Designing a helical minibinder for an archaeal single-stranded DNA binding protein

A lone tryptophan sits among arginines and other aromatic residues on the strands of the target, an archaeal Ssb-like OB fold protein that belongs to the single-stranded DNA binding family. All structures and outcomes here come from comparing computer predictions, and none has been measured.

Target sequence: MKASEVKPDMRRIELELTIVEMEEPRPYTRRDGREGRVATATGEDDSGRVKVSLWDADVDRVKVGSRIKITNGYSRMFRGEVHVSSGIYGKLEVLS

Starting binder sequence: SKISRIRIKLKDFLDFLSFFRRRKKRLLKNAGSAKVRSQIEVLEMQLVPETGNFINFLVDVLSQ

Backbone model:
Amino acid sequence: MKASEVKPDMRRIELELTIVEMEEPRPYTRRDGREGRVATATGEDDSGRVKVSLWDADVDRVKVGSRIKITNGYSRMFRGEVHVSSGIYGKLEVLS
Amino acid sequence: SKISRIRIKLKDFLDFLSFFRRRKKRLLKNAGSAKVRSQIEVLEMQLVPETGNFINFLVDVLSQ
Repeated sequence: MKASEVKPDMRRIELELTIVEMEEPRPYTRRDGREGRVATATGEDDSGRVKVSLWDADVDRVKVGSRIKITNGYSRMFRGEVHVSSGIYGKLEVLS
Repeated sequence: SKISRIRIKLKDFLDFLSFFRRRKKRLLKNAGSAKVRSQIEVLEMQLVPETGNFINFLVDVLSQ
């Protein structure tokens, strides 16, 4: 599927993207009380751009310029933008 | 069983909603600062994967 085809509340998303922007990671409190990190990135393919939510270890694995593949991801609307994430059921691979 | 698995995941999701509500309430008491507003935004972002994970679980279990 292509970035321009992602709509809110989709499941089993499969996307390959190049990260073209990445916000500074921010700390958050995990529900178990431990500190985590989250960053919003922008992924791009030949169809357009989509926001990608990166959590915890993925924040350290992904950089601007990274090529990533999301398998079995999901999408949600957040503050007027569609975001894609792998979640616990999906997978985020760094291809390069 | 399916019902037992659903009950466990529902409780887990409801526990997160209790955490979310409590933390948002505390943050809103100090919502004037940019740091606190950023933390509120991050807390709201955190709701996204929790909701998505629960919905994905339900779809998978109910389609078996």

The binder lays its second helix across the target's strands, while its first helix reaches target T29 and R31. Every swap is in the binder, and each variant is compared with the parent sequence, meaning the best design up to that point.

1. What does R23->H/T51->W do? Predicted binding is sharply reduced. Binder R23, in the first helix, had hydrogen bonded to target T29, while T51, in the second, had no steady partner. The variant has no reliable placement on the target. Histidine's shorter reach or tryptophan's bulk could be responsible.

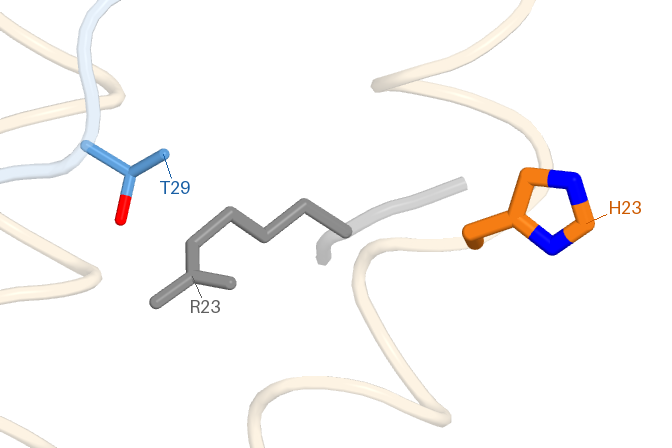
R23->H is shown near target T29 with the variant laid onto the parent's pose; in close-ups the old side chain is gray, the new one orange and the target's residues blue. The close-ups each come from a single predicted structure, whose polar contacts are dashed; the description keeps to bonds found in a majority of the models.

2. How does M45->I fare, in the middle of the second helix? It is expected to hurt. The methionine packs against target W55 and F78, and with isoleucine the docking becomes uncertain. A flexible, unbranched chain probably fits these rings better than one that branches beside the backbone.

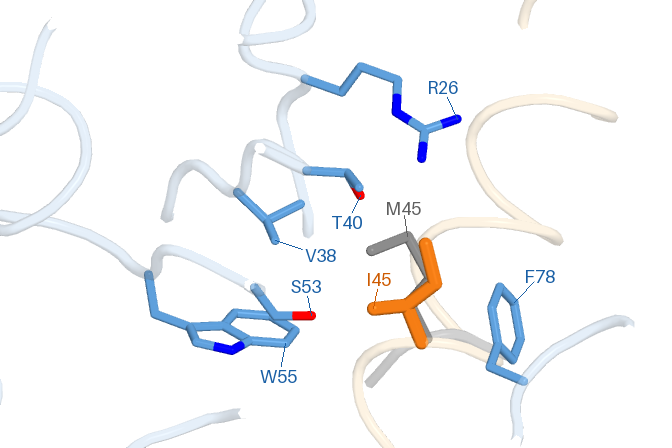
M45->I is shown with target W55, F78 and their neighbors.

3. What about D12->Q/M45->I? This variant ranks far lower and has no dependable pose. Binder D12, in the first helix, had held target R31 through a salt bridge and a backbone hydrogen bond. The drop exceeds that of isoleucine alone, suggesting that replacing the aspartate adds a cost here.

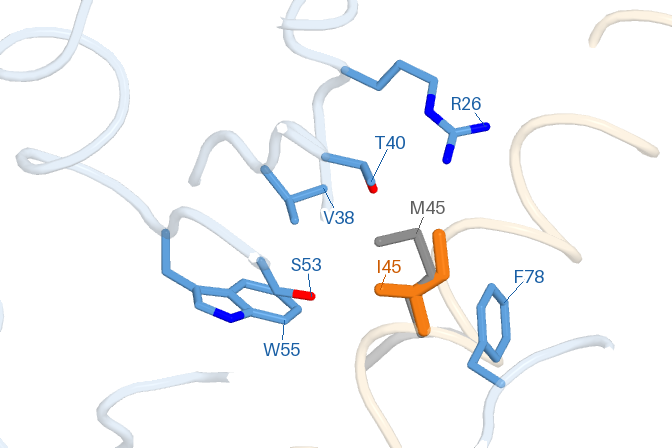
M45->I is shown among target residues including V38, W55 and F78.

4. How does D12->L/M45->S compare? It underperforms badly in silico, and no clear binding mode emerges. Leucine cannot pair with the charge of target R31, and serine is probably too small and polar to cover target W55 and F78. Their separate effects are unknown.

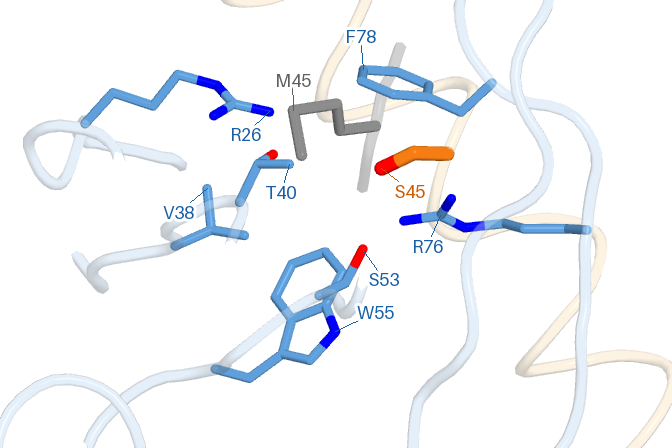
M45->S is shown near target W55, R76 and F78.

5. Does Q39->K, early in the second helix, make a difference? Predicted binding is essentially unchanged. The glutamine's hydrogen bond to the backbone of target P27 disappears, the lysine finds no steady partner, and binder F19 leaves target R31. These contacts appear dispensable, but the swap is not kept.

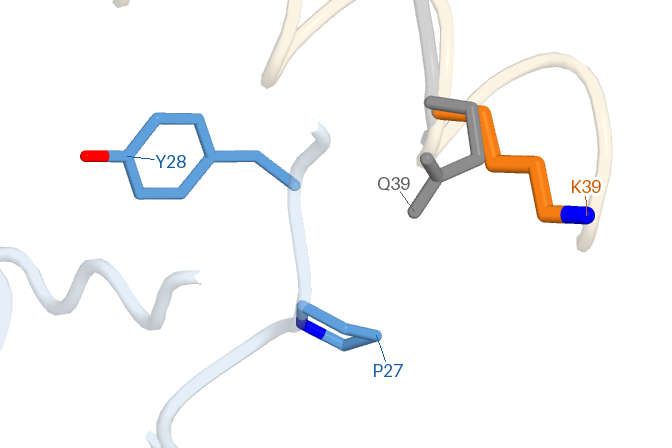
Q39->K is shown beside target P27 and Y28.

6. What follows from R23->K/V48->I? Predicted binding is improved, and this becomes the parent sequence. Binder K23 keeps the hydrogen bond to target T29. Binder I48 rests against target R76 and F78 as valine did, and its backbone now hydrogen bonds to target Y74. Binder Q46 also gains packing with target W55, although the D12 salt bridge and the F19 and Q39 contacts are lost. The larger isoleucine may seat the helix better, but neither swap is tested alone.

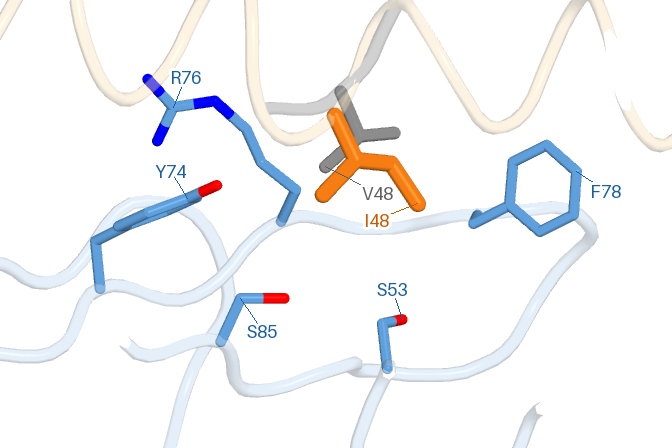
V48->I is shown with target Y74, R76 and F78.

7. Where does E41->Q/N53->R rank? It falls far below the parent, with no convincing pose. Binder E41 had formed salt bridges with target R26 and R79 and packed against F78 and R79. Further along the second helix, N53 had hydrogen bonded to the backbone of target I88 and touched I88 and Y89. Removing a negative charge while adding a positive one plausibly suits this arginine-rich surface poorly.

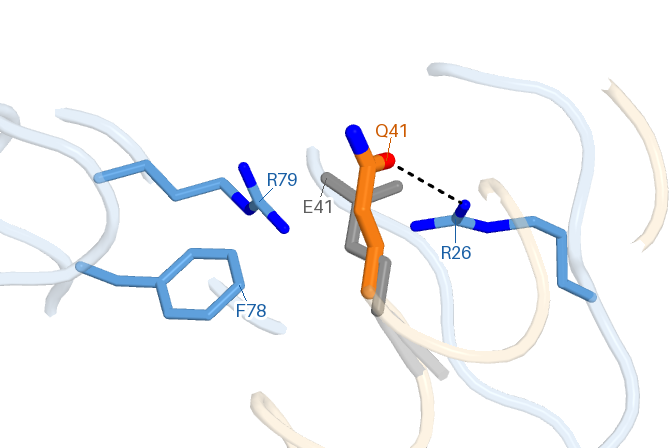
E41->Q is shown with target R26, F78 and R79.

8. What is the effect of D15->N in the first helix? The ranking stays about level, and the parent is retained. The aspartate only grazes target R31 and the asparagine makes no lasting contact, so this charge seems to contribute little.

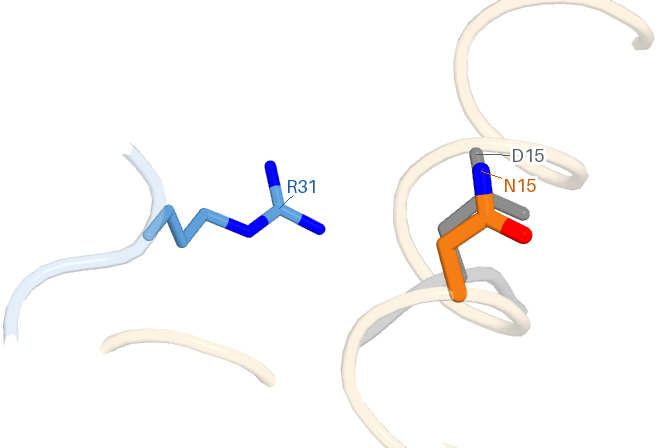
D15->N is shown near target R31.

9. How does F16->M/D60->E perform? It ranks lower. In the first helix, methionine packs against target R31 as phenylalanine did. Near the binder's end, D60 had brushed target R12, and glutamate has no steady partner. Binder K23 loses its bond to target T29, while I48 and T51 gain packing with target Y74 and R76, respectively. These mixed changes point to no single cause.

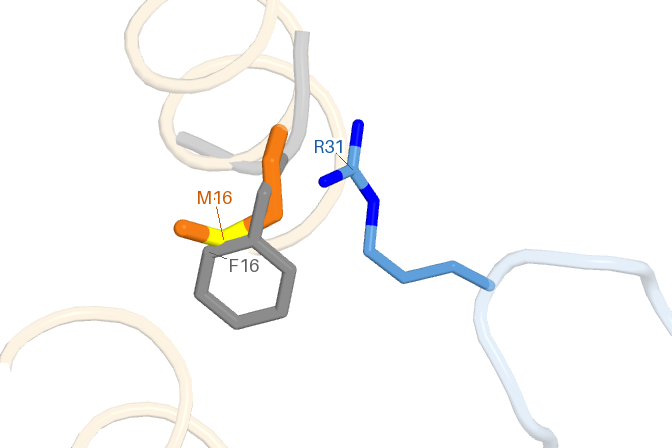
F16->M is shown beside target R31.

10. What happens with Q46->R/T51->L, both in the second helix? The pair is expected to hurt. Binder Q46 had packed against target Y28 and W55 and hydrogen bonded to the backbone of T29, whereas arginine keeps only the W55 contact. Leucine replaces threonine's hydrogen bond to target R76 with packing. Binder K23 and N53 also lose hydrogen bonds, and the missing polar links may outweigh the renewed contacts of D12 and F19 with target R31.

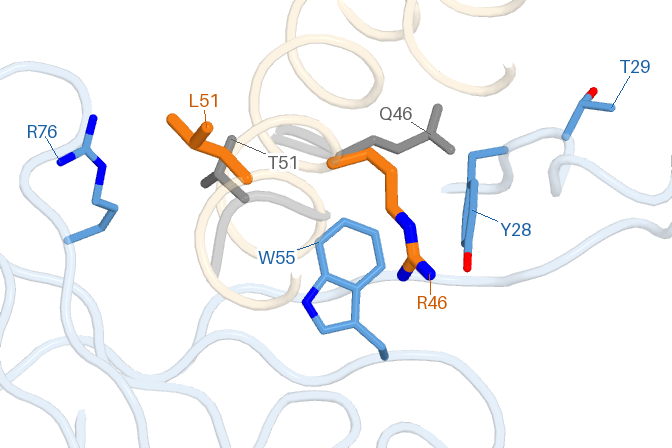
Q46->R/T51->L is shown with target Y28, T29, W55 and R76.

11. And E41->M/I55->Y? Predicted binding drops steeply, and the complex cannot be modelled with confidence. Methionine cannot reproduce the glutamate's salt bridges to target R26 and R79. Binder I55, in the second helix, had only skimmed target R76, though a bulky tyrosine there could also contribute.

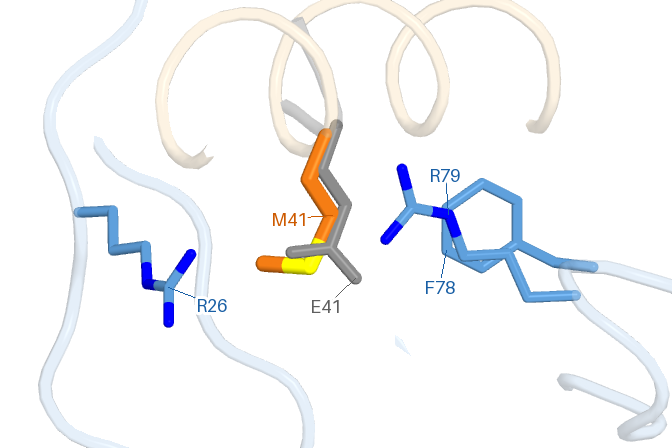
E41->M is shown among target R26, F78 and R79.

12. What does V42->L do in the second helix? It ranks much lower. The valine nestles against target R26, Y28 and V38, and the leucine variant finds no settled placement. Both side chains are hydrophobic, so the likely problem is size or shape in a snug space.

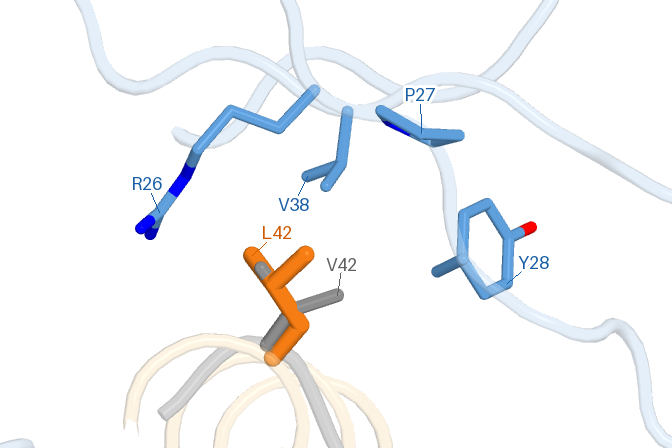
V42->L is shown with target R26, P27, Y28 and V38.

13. How does E41->L/I55->L turn out? It underperforms in silico, with an uncertain pose. Leucine at binder position 41 offers no charge to target R26 and R79, while the swap at 55 is conservative and at the margin of the interface. Variants that remove E41 consistently rank lower, which suggests the acid matters, although each carries another swap.

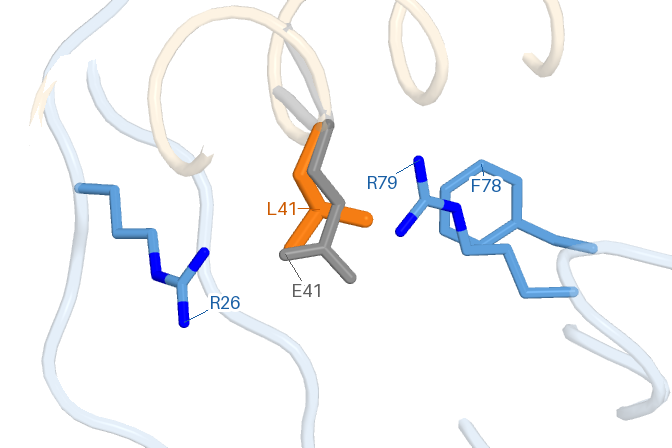
E41->L is shown next to target R26, F78 and R79.

14. What comes of E50->A/G52->F in the second helix? Predicted binding is reduced, and the binder's position becomes doubtful. Alanine gives up the glutamate's packing and salt bridge with target R31. Phenylalanine puts a rigid ring where glycine had lightly touched target Y74 and R76. Either the lost charge or an awkward fit could explain the result.

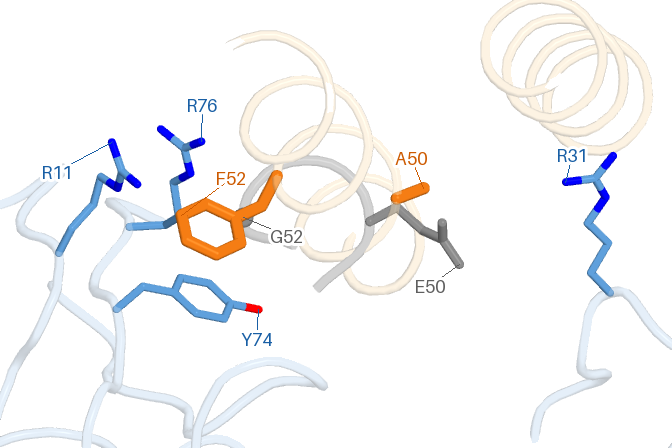
E50->A/G52->F is shown with target R11, R31, Y74 and R76.

15. What does F16->M do on its own? It ranks lower, so the methionine needs no second swap to incur a cost. It still lies against target R31, but binder K23 and N53 lose their hydrogen bonds to target T29 and I88, and binder F57 parts from target Y89. The aromatic ring may help position the binder as a whole.

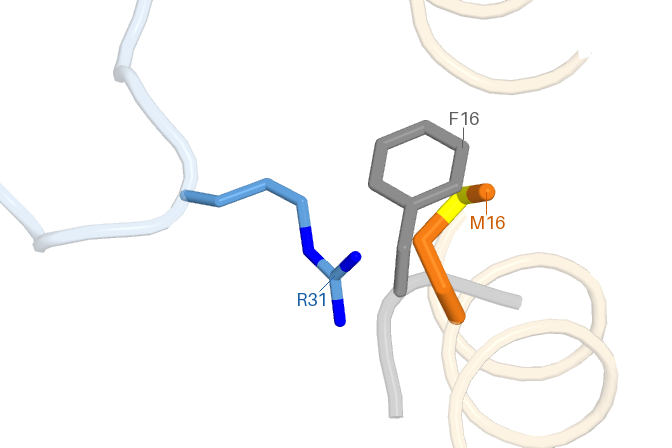
F16->M is shown with target R31.

16. How does F16->L/D60->F compare? It is expected to hurt greatly, and no trustworthy pose remains. Leucine removes the ring that lay against target R31, while phenylalanine replaces an acid near target R12. The result fits a preference for phenylalanine at binder position 16, but the blame cannot be divided.

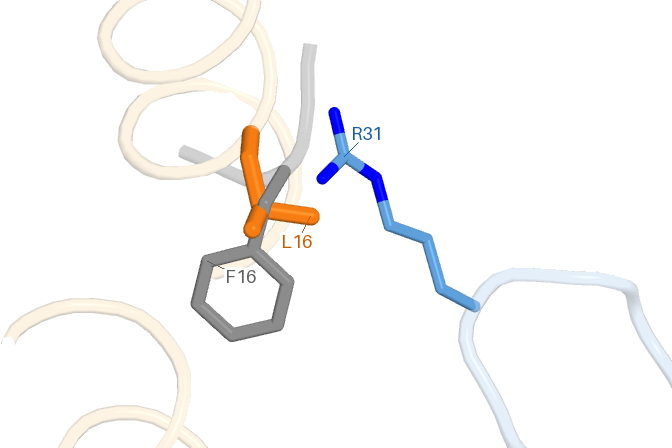
F16->L is shown near target R31.

17. What is the outcome of D12->W/M45->L? The variant underperforms the parent in silico. Binder W12 keeps the backbone hydrogen bond to target R31 and adds packing there, while L45 touches target W55 and F78 just as methionine did. With the partners preserved, the contacts do not explain the decline.

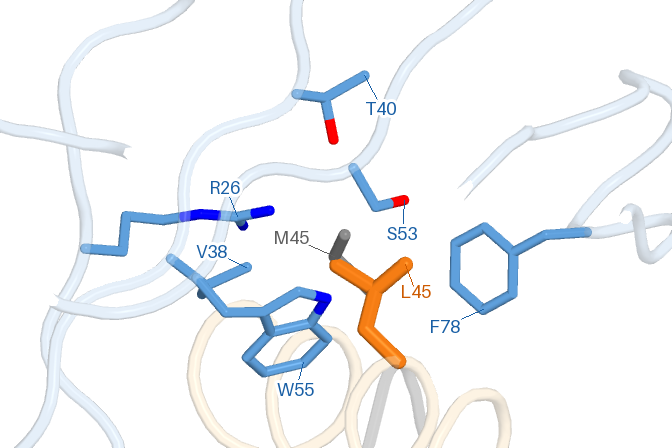
M45->L is shown with target W55, F78 and nearby residues.

18. What about G52->Q? It is expected to help, and it becomes the parent sequence. Glutamine packs against target Y74, which glycine had scarcely reached, and it is also generally better at sustaining a helix. Either property may underlie the gain, which comes even though binder F16, K23 and M45 lose contact with target R31, T29 and W55, respectively.

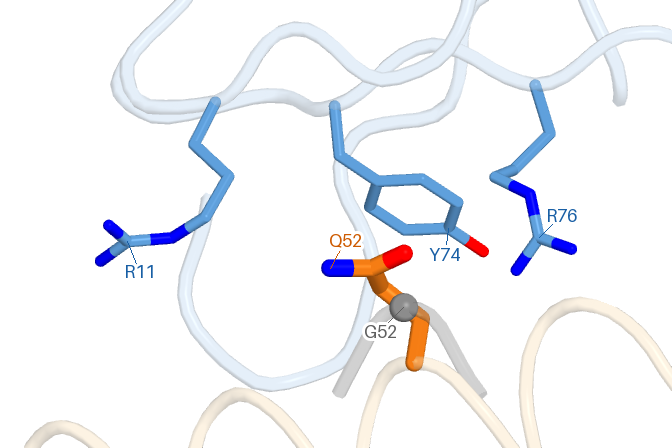
G52->Q is shown with target R11, Y74 and R76.

19. How does P49->H/T51->E fare in the second helix? It outperforms the parent in silico and is carried forward. Histidine packs against target W55 as proline did, and glutamate turns a faint contact with target R76 into a salt bridge. Binder F16 and M45 regain target R31 and W55, and Q52 reaches target R76, while V42 loses target Y28. The new charge pair and the removal of a mid-helix proline are both plausible reasons, and this variant cannot separate them.

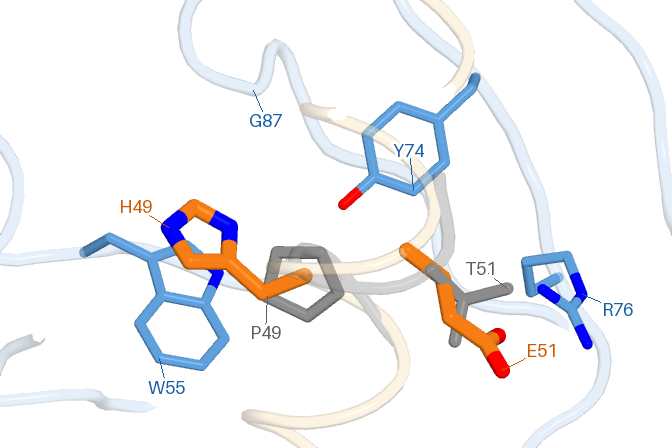
P49->H/T51->E is shown with target W55, Y74, R76 and G87.

The best design overall carries R23->K/V48->I/P49->H/T51->E/G52->Q. It ranks far higher than the starting binder, and its interface is predicted with confidence.

Final binder sequence: SKISRIRIKLKDFLDFLSFFRRKKKRLLKNAGSAKVRSQIEVLEMQLIHEEQNFINFLVDVLSQ

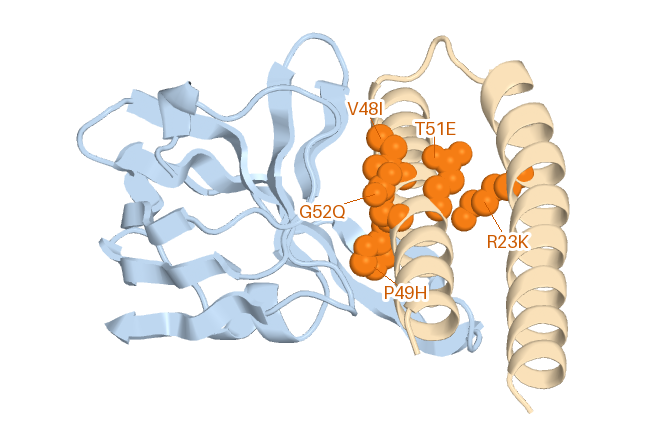
The whole final complex is shown with the target in pale blue, the binder in pale orange and the side chains that differ from the start as orange spheres.

For this target, the predictions favor a helix that covers the aromatic residues and offers acids to the surrounding arginines. At the center, they favor a small valine at binder position 42 against target R26 and V38, and a flexible methionine at 45 across target W55 and F78. Beside these, binder I48 meets target R76 and F78, H49 meets target W55, and Q52 meets target Y74 and R76. Of those three swaps, only the glutamine is supported by a single-swap variant.

Binder glutamates 41, 44, 50 and 51 pair with target R26, R79, R31 and R76, respectively. Binder Q46 and N53 supply hydrogen bonds to the target backbone at T29 and I88, and in the first helix phenylalanine is preferred at 16, against target R31.

The predictions argue against leucine at 42, isoleucine at 45 and methionine at 16. Less directly, they discourage removing the acids at 41 and 50 or introducing arginine at 46 and 53. The swaps tried at binder positions 15 and 39 make little predicted difference.